This site poses a mixed chemical problem: its loops put acidic side chains beside arginines and prolines, with nonpolar strand residues nearby. A binder has to cover the greasy parts without burying a charge that has no partner. The target is a bacterial MoaD/ThiS family protein, and the binder is a nanobody.

Target sequence: MKVYVTFVGPLAEYAGGVPRVEFDLPEGAVYGDLLEEIDRRFGPSLHERIWDRETKTFQPRILVLGEGRDHEARETPLADGEQIKVIPILAGG

Starting nanobody: EVQLVESGGGVVQPGGSLRLSCVASRIPFGLLRVAWYRQTPGNQRDWLATIIGESFRVYADSVKGRFTVSRDNAKNTVYLQMNSLRPEDTALYYCRDSEHGYWGQGTLVTVSS

Predicted starting complex, target first:
């Protein structure tokens, strides 16, 4: 199955200037599988303010929105062809 | 360690309202990100809403305009205000500490005449 991830705005810089990235995942993949693949491909280049390499997750102030739902629990099922946006939340903290 | 306890569930007629509470115990509820989910038997949990920090809120389309998430940090509590309830809102409702991955035990909401 294929999943597409768009790093919105300034986050595209951390993905090597390619704002939309294609991932090939096993059929029946869940959000946790995508996170593992993000860490493998982009972990070294993602800033620690947006990515936690130890837990392989986005930092809490990053919204991961696809198919009208927040992707935050690792067991969240993915859909083939799903379009996911990775969005920084600018609210103070 | 964080423990989450939901409360406020019950039986309500269609069109009614309920307010659910999610209370964090043992550690002040200063957690950055909390999500609400619901689950019917035989189905996966459905995401409803997320609150991030003081004021950022995002909702599933199915509940937008009817449900409101809020927080009261002095009481270590996150709320889900549910208005205009429908029979299809009948479910077990969970809060989740999105930062640390903890789930509450759930509170049952039944909407029936």
């Amino acid at each position: 199955m294929k999943v597409y991830v768009t790093f919105v705005g300034p986050l595209a810089e951390y993905a090597g200037g390619v704002p939309r990235v294609e991932f090939d995942l096993p059929e029946g993949a869940v959000y946790g599988d995508l996170l593992e693949e993000i860490d493998r491909r982009f972990g070294p280049s993602l800033h620690e303010r947006i990515w936690d390499r130890e837990t392989k997750t986005f930092q809490p102030r990053i919204l991961v929105l696809g198919e009208g739902r927040d992707h935050e629990a690792r067991e969240t099922p993915l859909a083939d062809g799903e379009q996911i946006k990775v969005i920084p939340i600018l609210a103070g903290g | 360690e964080v423990q989450l306890v939901e409360s406020g569930g019950g039986v309500v007629q269609p069109g009614g309202s309920l307010r659910l509470s999610c209370v964090a115990s043992r550690i002040p509820f200063g957690l950055l990100r909390v999500a609400w989910y619901r689950q019917t038997p035989g189905n996966q949990r459905d995401w409803l809403a997320t609150i991030i920090g003081e004021s950022f809120r995002v909702y599933a389309d199915s509940v937008k305009g009817r449900f409101t998430v809020s927080r009261d940090n002095a009481k270590n509590t996150v709320y889900l205000q549910m208005n205009s309830l429908r029979p299809e809102d009948t479910a077990l409702y969970y809060c989740r500490d999105s930062e640390h991955g903890y789930w509450g035990q759930g509170t049952l909401v039944t909407v029936s005449s």

Nobody has measured binding here, so every structure and outcome comes from a prediction model. Numbering runs sequentially along each chain, with no antibody scheme. Each mutant is compared with the parent sequence, meaning the best design so far.

## Mutant 1: T50I

With T50I, predicted affinity falls sharply. The binder's T50, in CDR2, hydrogen bonds to target D70, while the mutant has no reliable docked position. Isoleucine keeps the branching but lacks the hydroxyl, which probably leaves the carboxylate facing hydrocarbon.

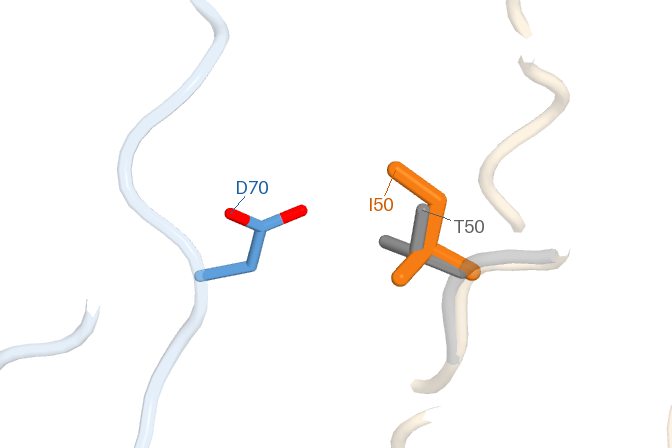
T50I overlaid on the parent's pose near target D70, with the old side chain gray, the new one orange and the target blue. Only one of the repeated predictions is pictured each time, with dashes for its possible hydrogen bonds; the text counts only contacts that most of the models share.

## Mutant 2: R33Q

The R33Q variant loses much of its predicted affinity. In CDR1, R33 hydrogen bonds to the backbone of target P60 and I62 and forms a salt bridge with D70. The model cannot place the mutant with confidence. Glutamine can donate hydrogen bonds, but is probably too short, and lacks the charge, to tie those groups together.

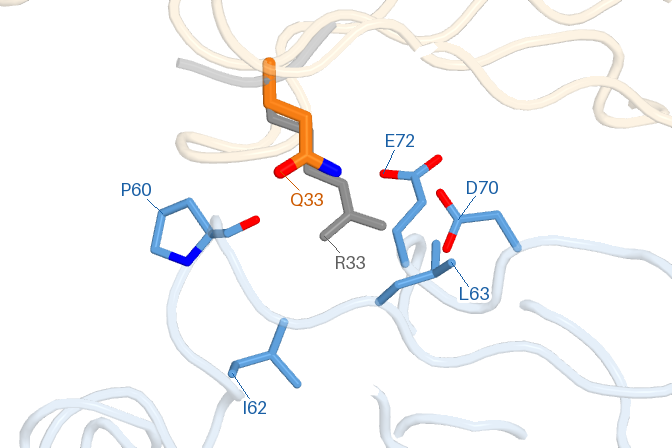
R33Q overlaid on the parent's pose, with target P60, I62, L63, D70 and E72.

## Mutant 3: E54D

For E54D, the computed verdict is an equivalent binder. Neither acid makes a lasting target contact from this CDR2 position, so shortening the side chain plausibly costs nothing. The parent sequence stays.

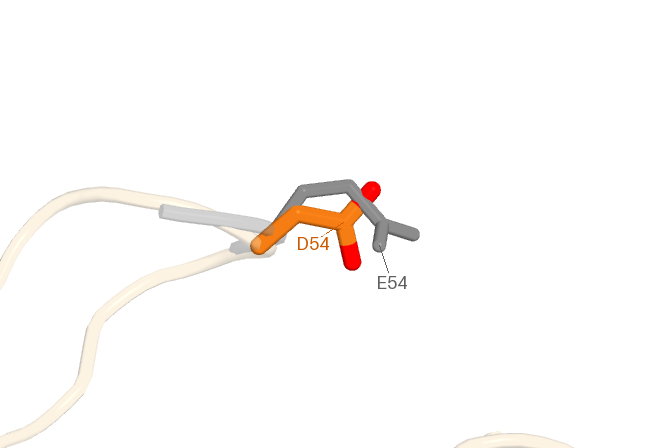
E54D, with no target residue close enough to draw.

## Mutant 4: R96E

Introducing R96E sends predicted affinity far down. R96, in CDR3, lies against target E72 and A73 and makes a salt bridge with E72. No convincing complex emerges for the mutant, presumably because an attractive pair has become two repelling acids.

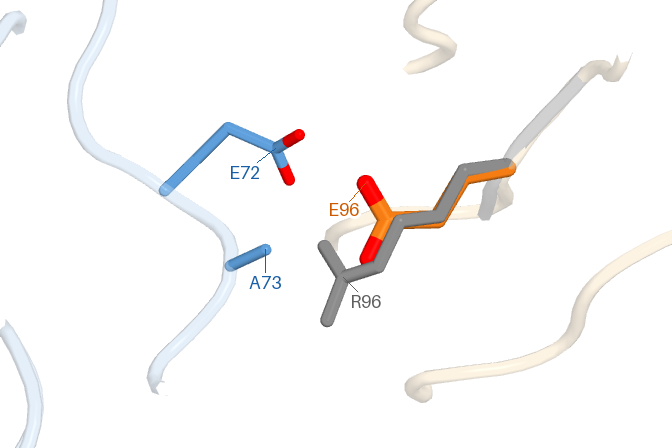
R96E overlaid on the parent's pose beside target E72 and A73.

## Mutant 5: F56W

The F56W variant suffers a large predicted loss of affinity. The binder's F56, in CDR2, rests on target L63 and I89, and with tryptophan the docking becomes uncertain. Both rings suit a nonpolar surface, so the indole's size or shape is the likely trouble.

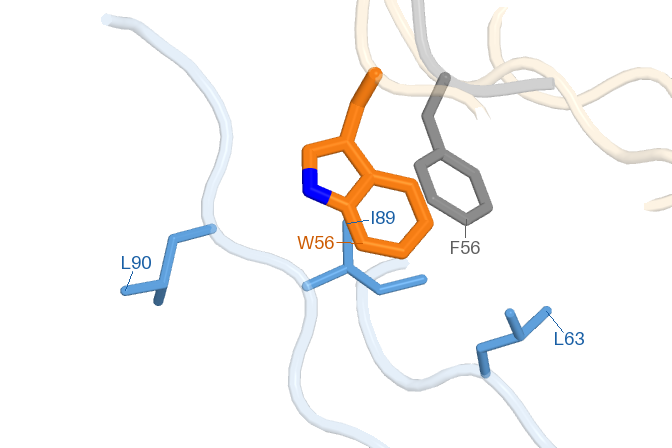
F56W with target L63, I89 and L90.

## Mutant 6: E99V

E99V comes out as an improved binder in the prediction. This CDR3 position touches target P60 both before and after, and the binder's A35 gains a contact with target E72. Proline offers a carboxylate nothing to pair with, so valine is plausibly the better neighbor. Removing negative charge near an acidic loop may also help. E99V joins the parent sequence.

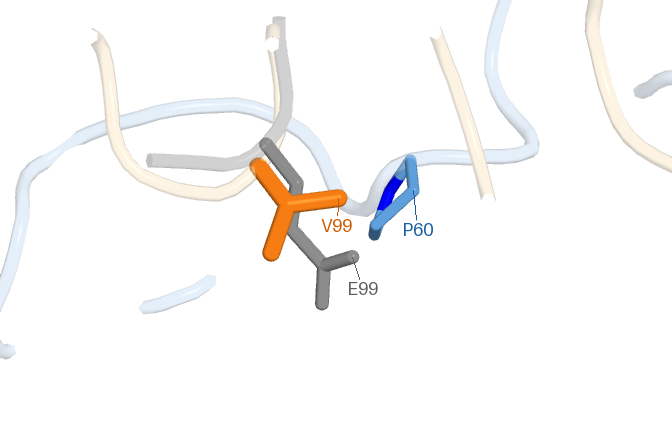
E99V beside target P60.

## Mutant 7: L32F

Adding L32F raises predicted affinity. In CDR1, leucine touches target P60, whereas phenylalanine reaches both P60 and R61. The binder's I52 gives up its own contact with R61. Flat aromatic rings sit well against proline and arginine, which may outweigh that loss. The parent sequence now carries L32F+E99V.

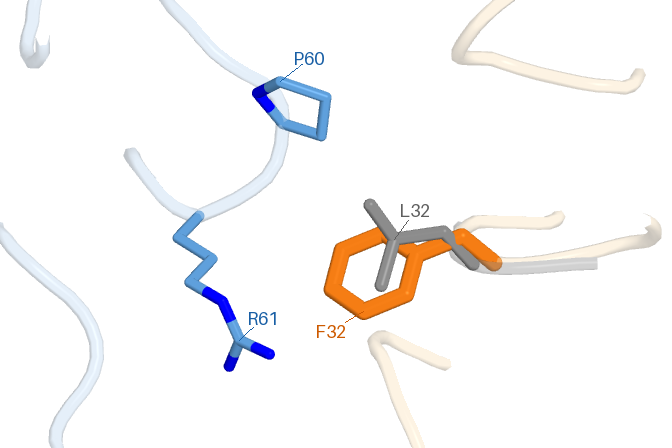
L32F with target P60 and R61.

## Mutant 8: S98N

The S98N variant is predicted to bind far more weakly. S98, in CDR3, hydrogen bonds to target E72, and the mutant yields no trustworthy pose. Asparagine is also a donor, but its longer, bulkier group probably cannot reproduce the hydroxyl's geometry.

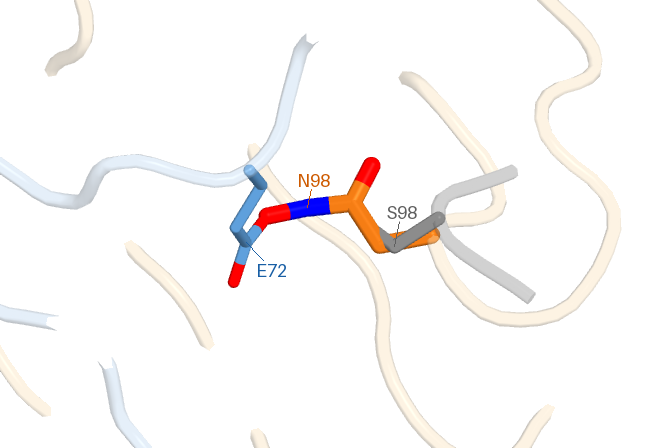
S98N beside target E72.

## Mutant 9: R33M

The modelled verdict on R33M is a badly impaired binder. Methionine cannot replace arginine's bonds to the backbone of target P60 and I62 or its salt bridge with D70, and no dependable pose is found. Since both a polar and a nonpolar substitute fare poorly, the charged guanidinium itself seems to matter.

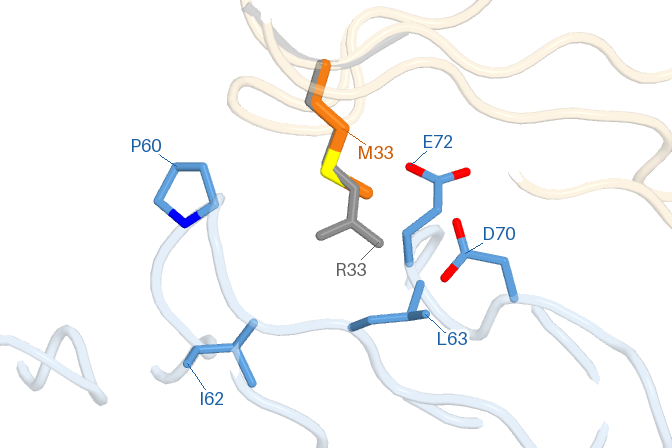
R33M overlaid on the parent's pose, with target P60, I62, L63, D70 and E72.

## Mutant 10: F56V

With F56V, computed affinity drops. Valine keeps the contact with target I89 but loses L63, which the binder's V58 now touches instead. That backup apparently does not make up for a ring spanning both residues.

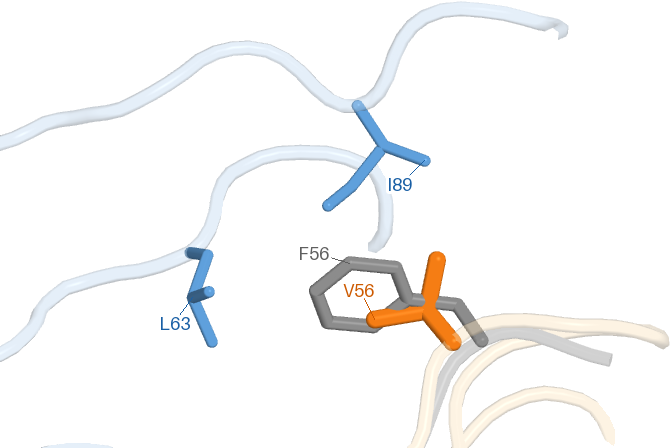
F56V with target L63 and I89.

## Mutant 11: S55G

The S55G variant roughly keeps its predicted affinity. S55, in CDR2, only grazes target G93, and glycine makes no consistent contact. There seems to be little to lose here, and the parent sequence keeps serine.

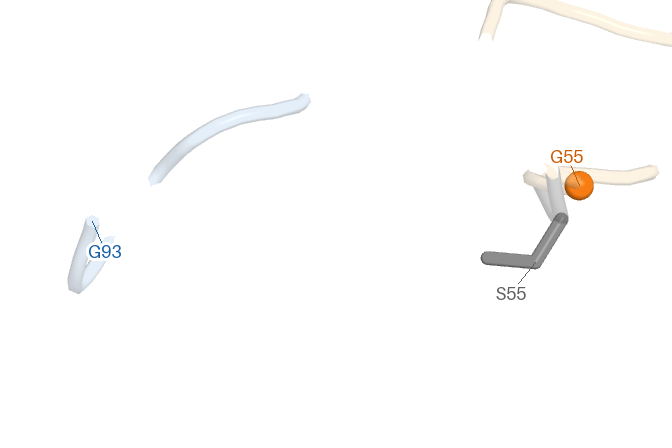
S55G near target G93.

## Mutant 12: F32W

F32W is predicted to be a much poorer binder. The parent's phenylalanine covers target P60 and R61, but the tryptophan mutant has no well-defined placement. With phenylalanine ahead of both leucine and tryptophan, this spot appears to reward a ring only up to a certain size.

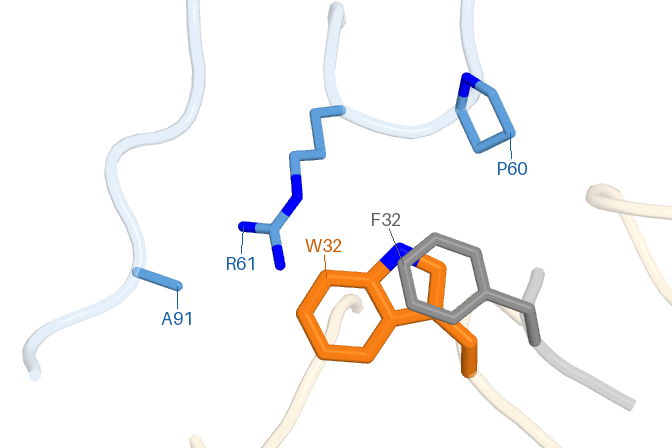
F32W with target P60, R61 and A91.

## Mutant 13: R96K

R96K lowers the expected affinity. Lysine retains the packing and salt bridge with target E72 but no longer touches A73. A hydrogen bond that the parent makes from framework W103 to target E75 also disappears. Positive charge seems to do part of the job, with arginine's longer, broader side chain supplying the rest.

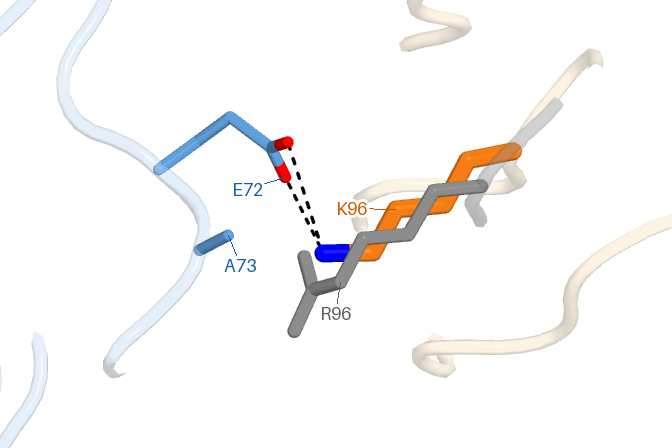
R96K with target E72 and A73.

## Mutant 14: R96N

The R96N variant loses predicted affinity by a wide margin. Short, neutral asparagine cannot form arginine's salt bridge with target E72, and the model settles on no credible complex. Repulsion therefore seems unnecessary for a large loss: of the replacements tried, only positively charged lysine limits the damage.

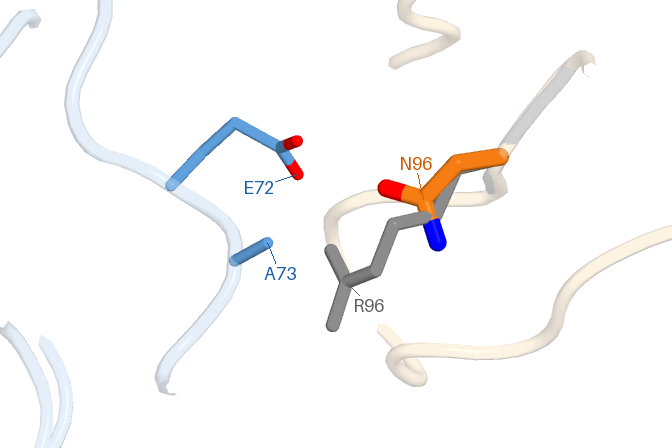
R96N overlaid on the parent's pose beside target E72 and A73.

## Mutant 15: F56L

For F56L, the prediction is a severely impaired binder. Like valine, leucine holds on to target I89 and leaves L63 to the binder's V58. Being hydrophobic is apparently not enough here, although the contacts do not explain why leucine fares worse than valine.

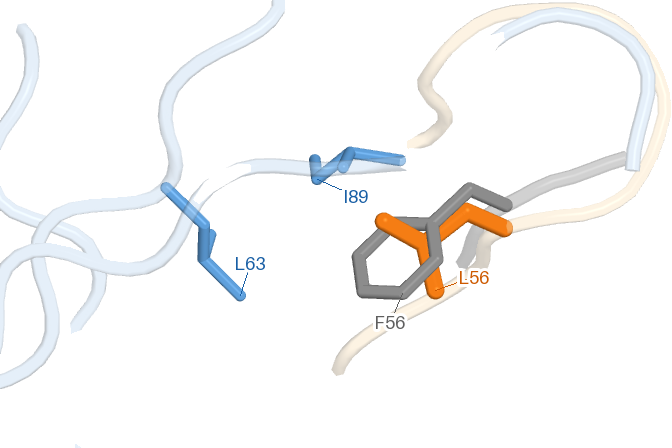
F56L with target L63 and I89.

## Mutant 16: F56W

When F56W is made on the L32F+E99V parent, predicted affinity falls, though less steeply than on the starting sequence. This time tryptophan has a pose, touching target I89 but not L63. Every replacement that can be placed loses L63 from this position, suggesting that phenylalanine's particular shape bridges the patch.

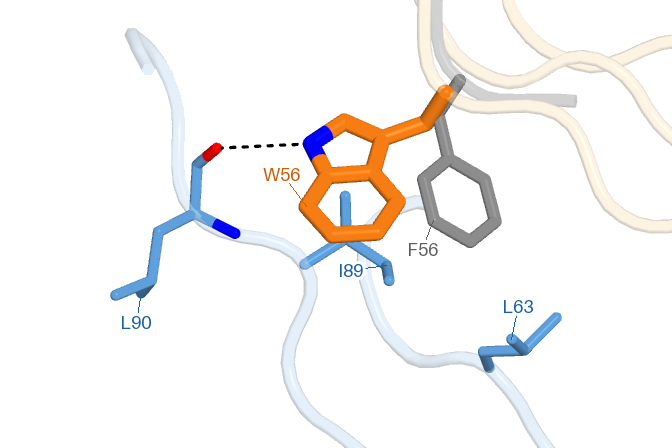
F56W in the L32F+E99V background, with target L63, I89 and L90.

## What this target wants

The best design is L32F+E99V. It is predicted to bind far better than the starting nanobody, with moderate confidence in the modelled interface.

Final sequence: EVQLVESGGGVVQPGGSLRLSCVASRIPFGLFRVAWYRQTPGNQRDWLATIIGESFRVYADSVKGRFTVSRDNAKNTVYLQMNSLRPEDTALYYCRDSVHGYWGQGTLVTVSS

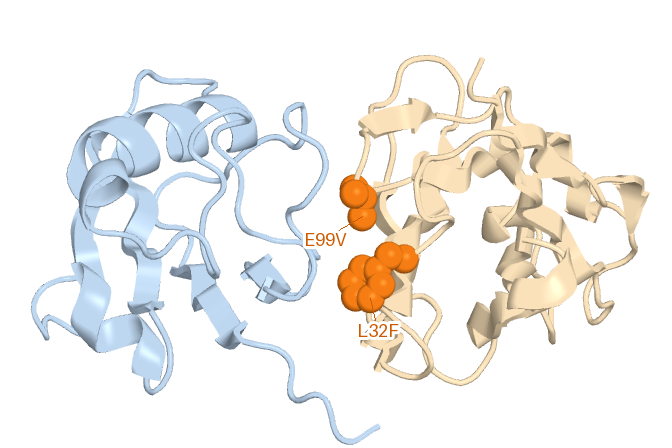
The final complex, with the target pale blue, the binder pale orange and the mutated side chains as orange spheres.

The predictions favor precise partners for the target's acids. Target D70 takes the binder's R33 and T50, with R33 also holding the backbone of P60 and I62. Target E72 takes R96 and S98. Keep arginines at 33 and 96 and small hydroxyl side chains at 50 and 98.

On the nonpolar surfaces, the model prefers the binder's F32 against target P60 and R61, V99 against P60, and F56 across L63 and I89. Binder positions 54 and 55 tolerate the small changes tried. Framework Y37, Q44, W47 and W103 also contact the target, but their importance is untested.

To preserve predicted affinity, avoid acids at binder positions 96 and 99, removing or lengthening the polar groups facing target D70 and E72, tryptophan at 32 or 56, and aliphatic substitutes for F56.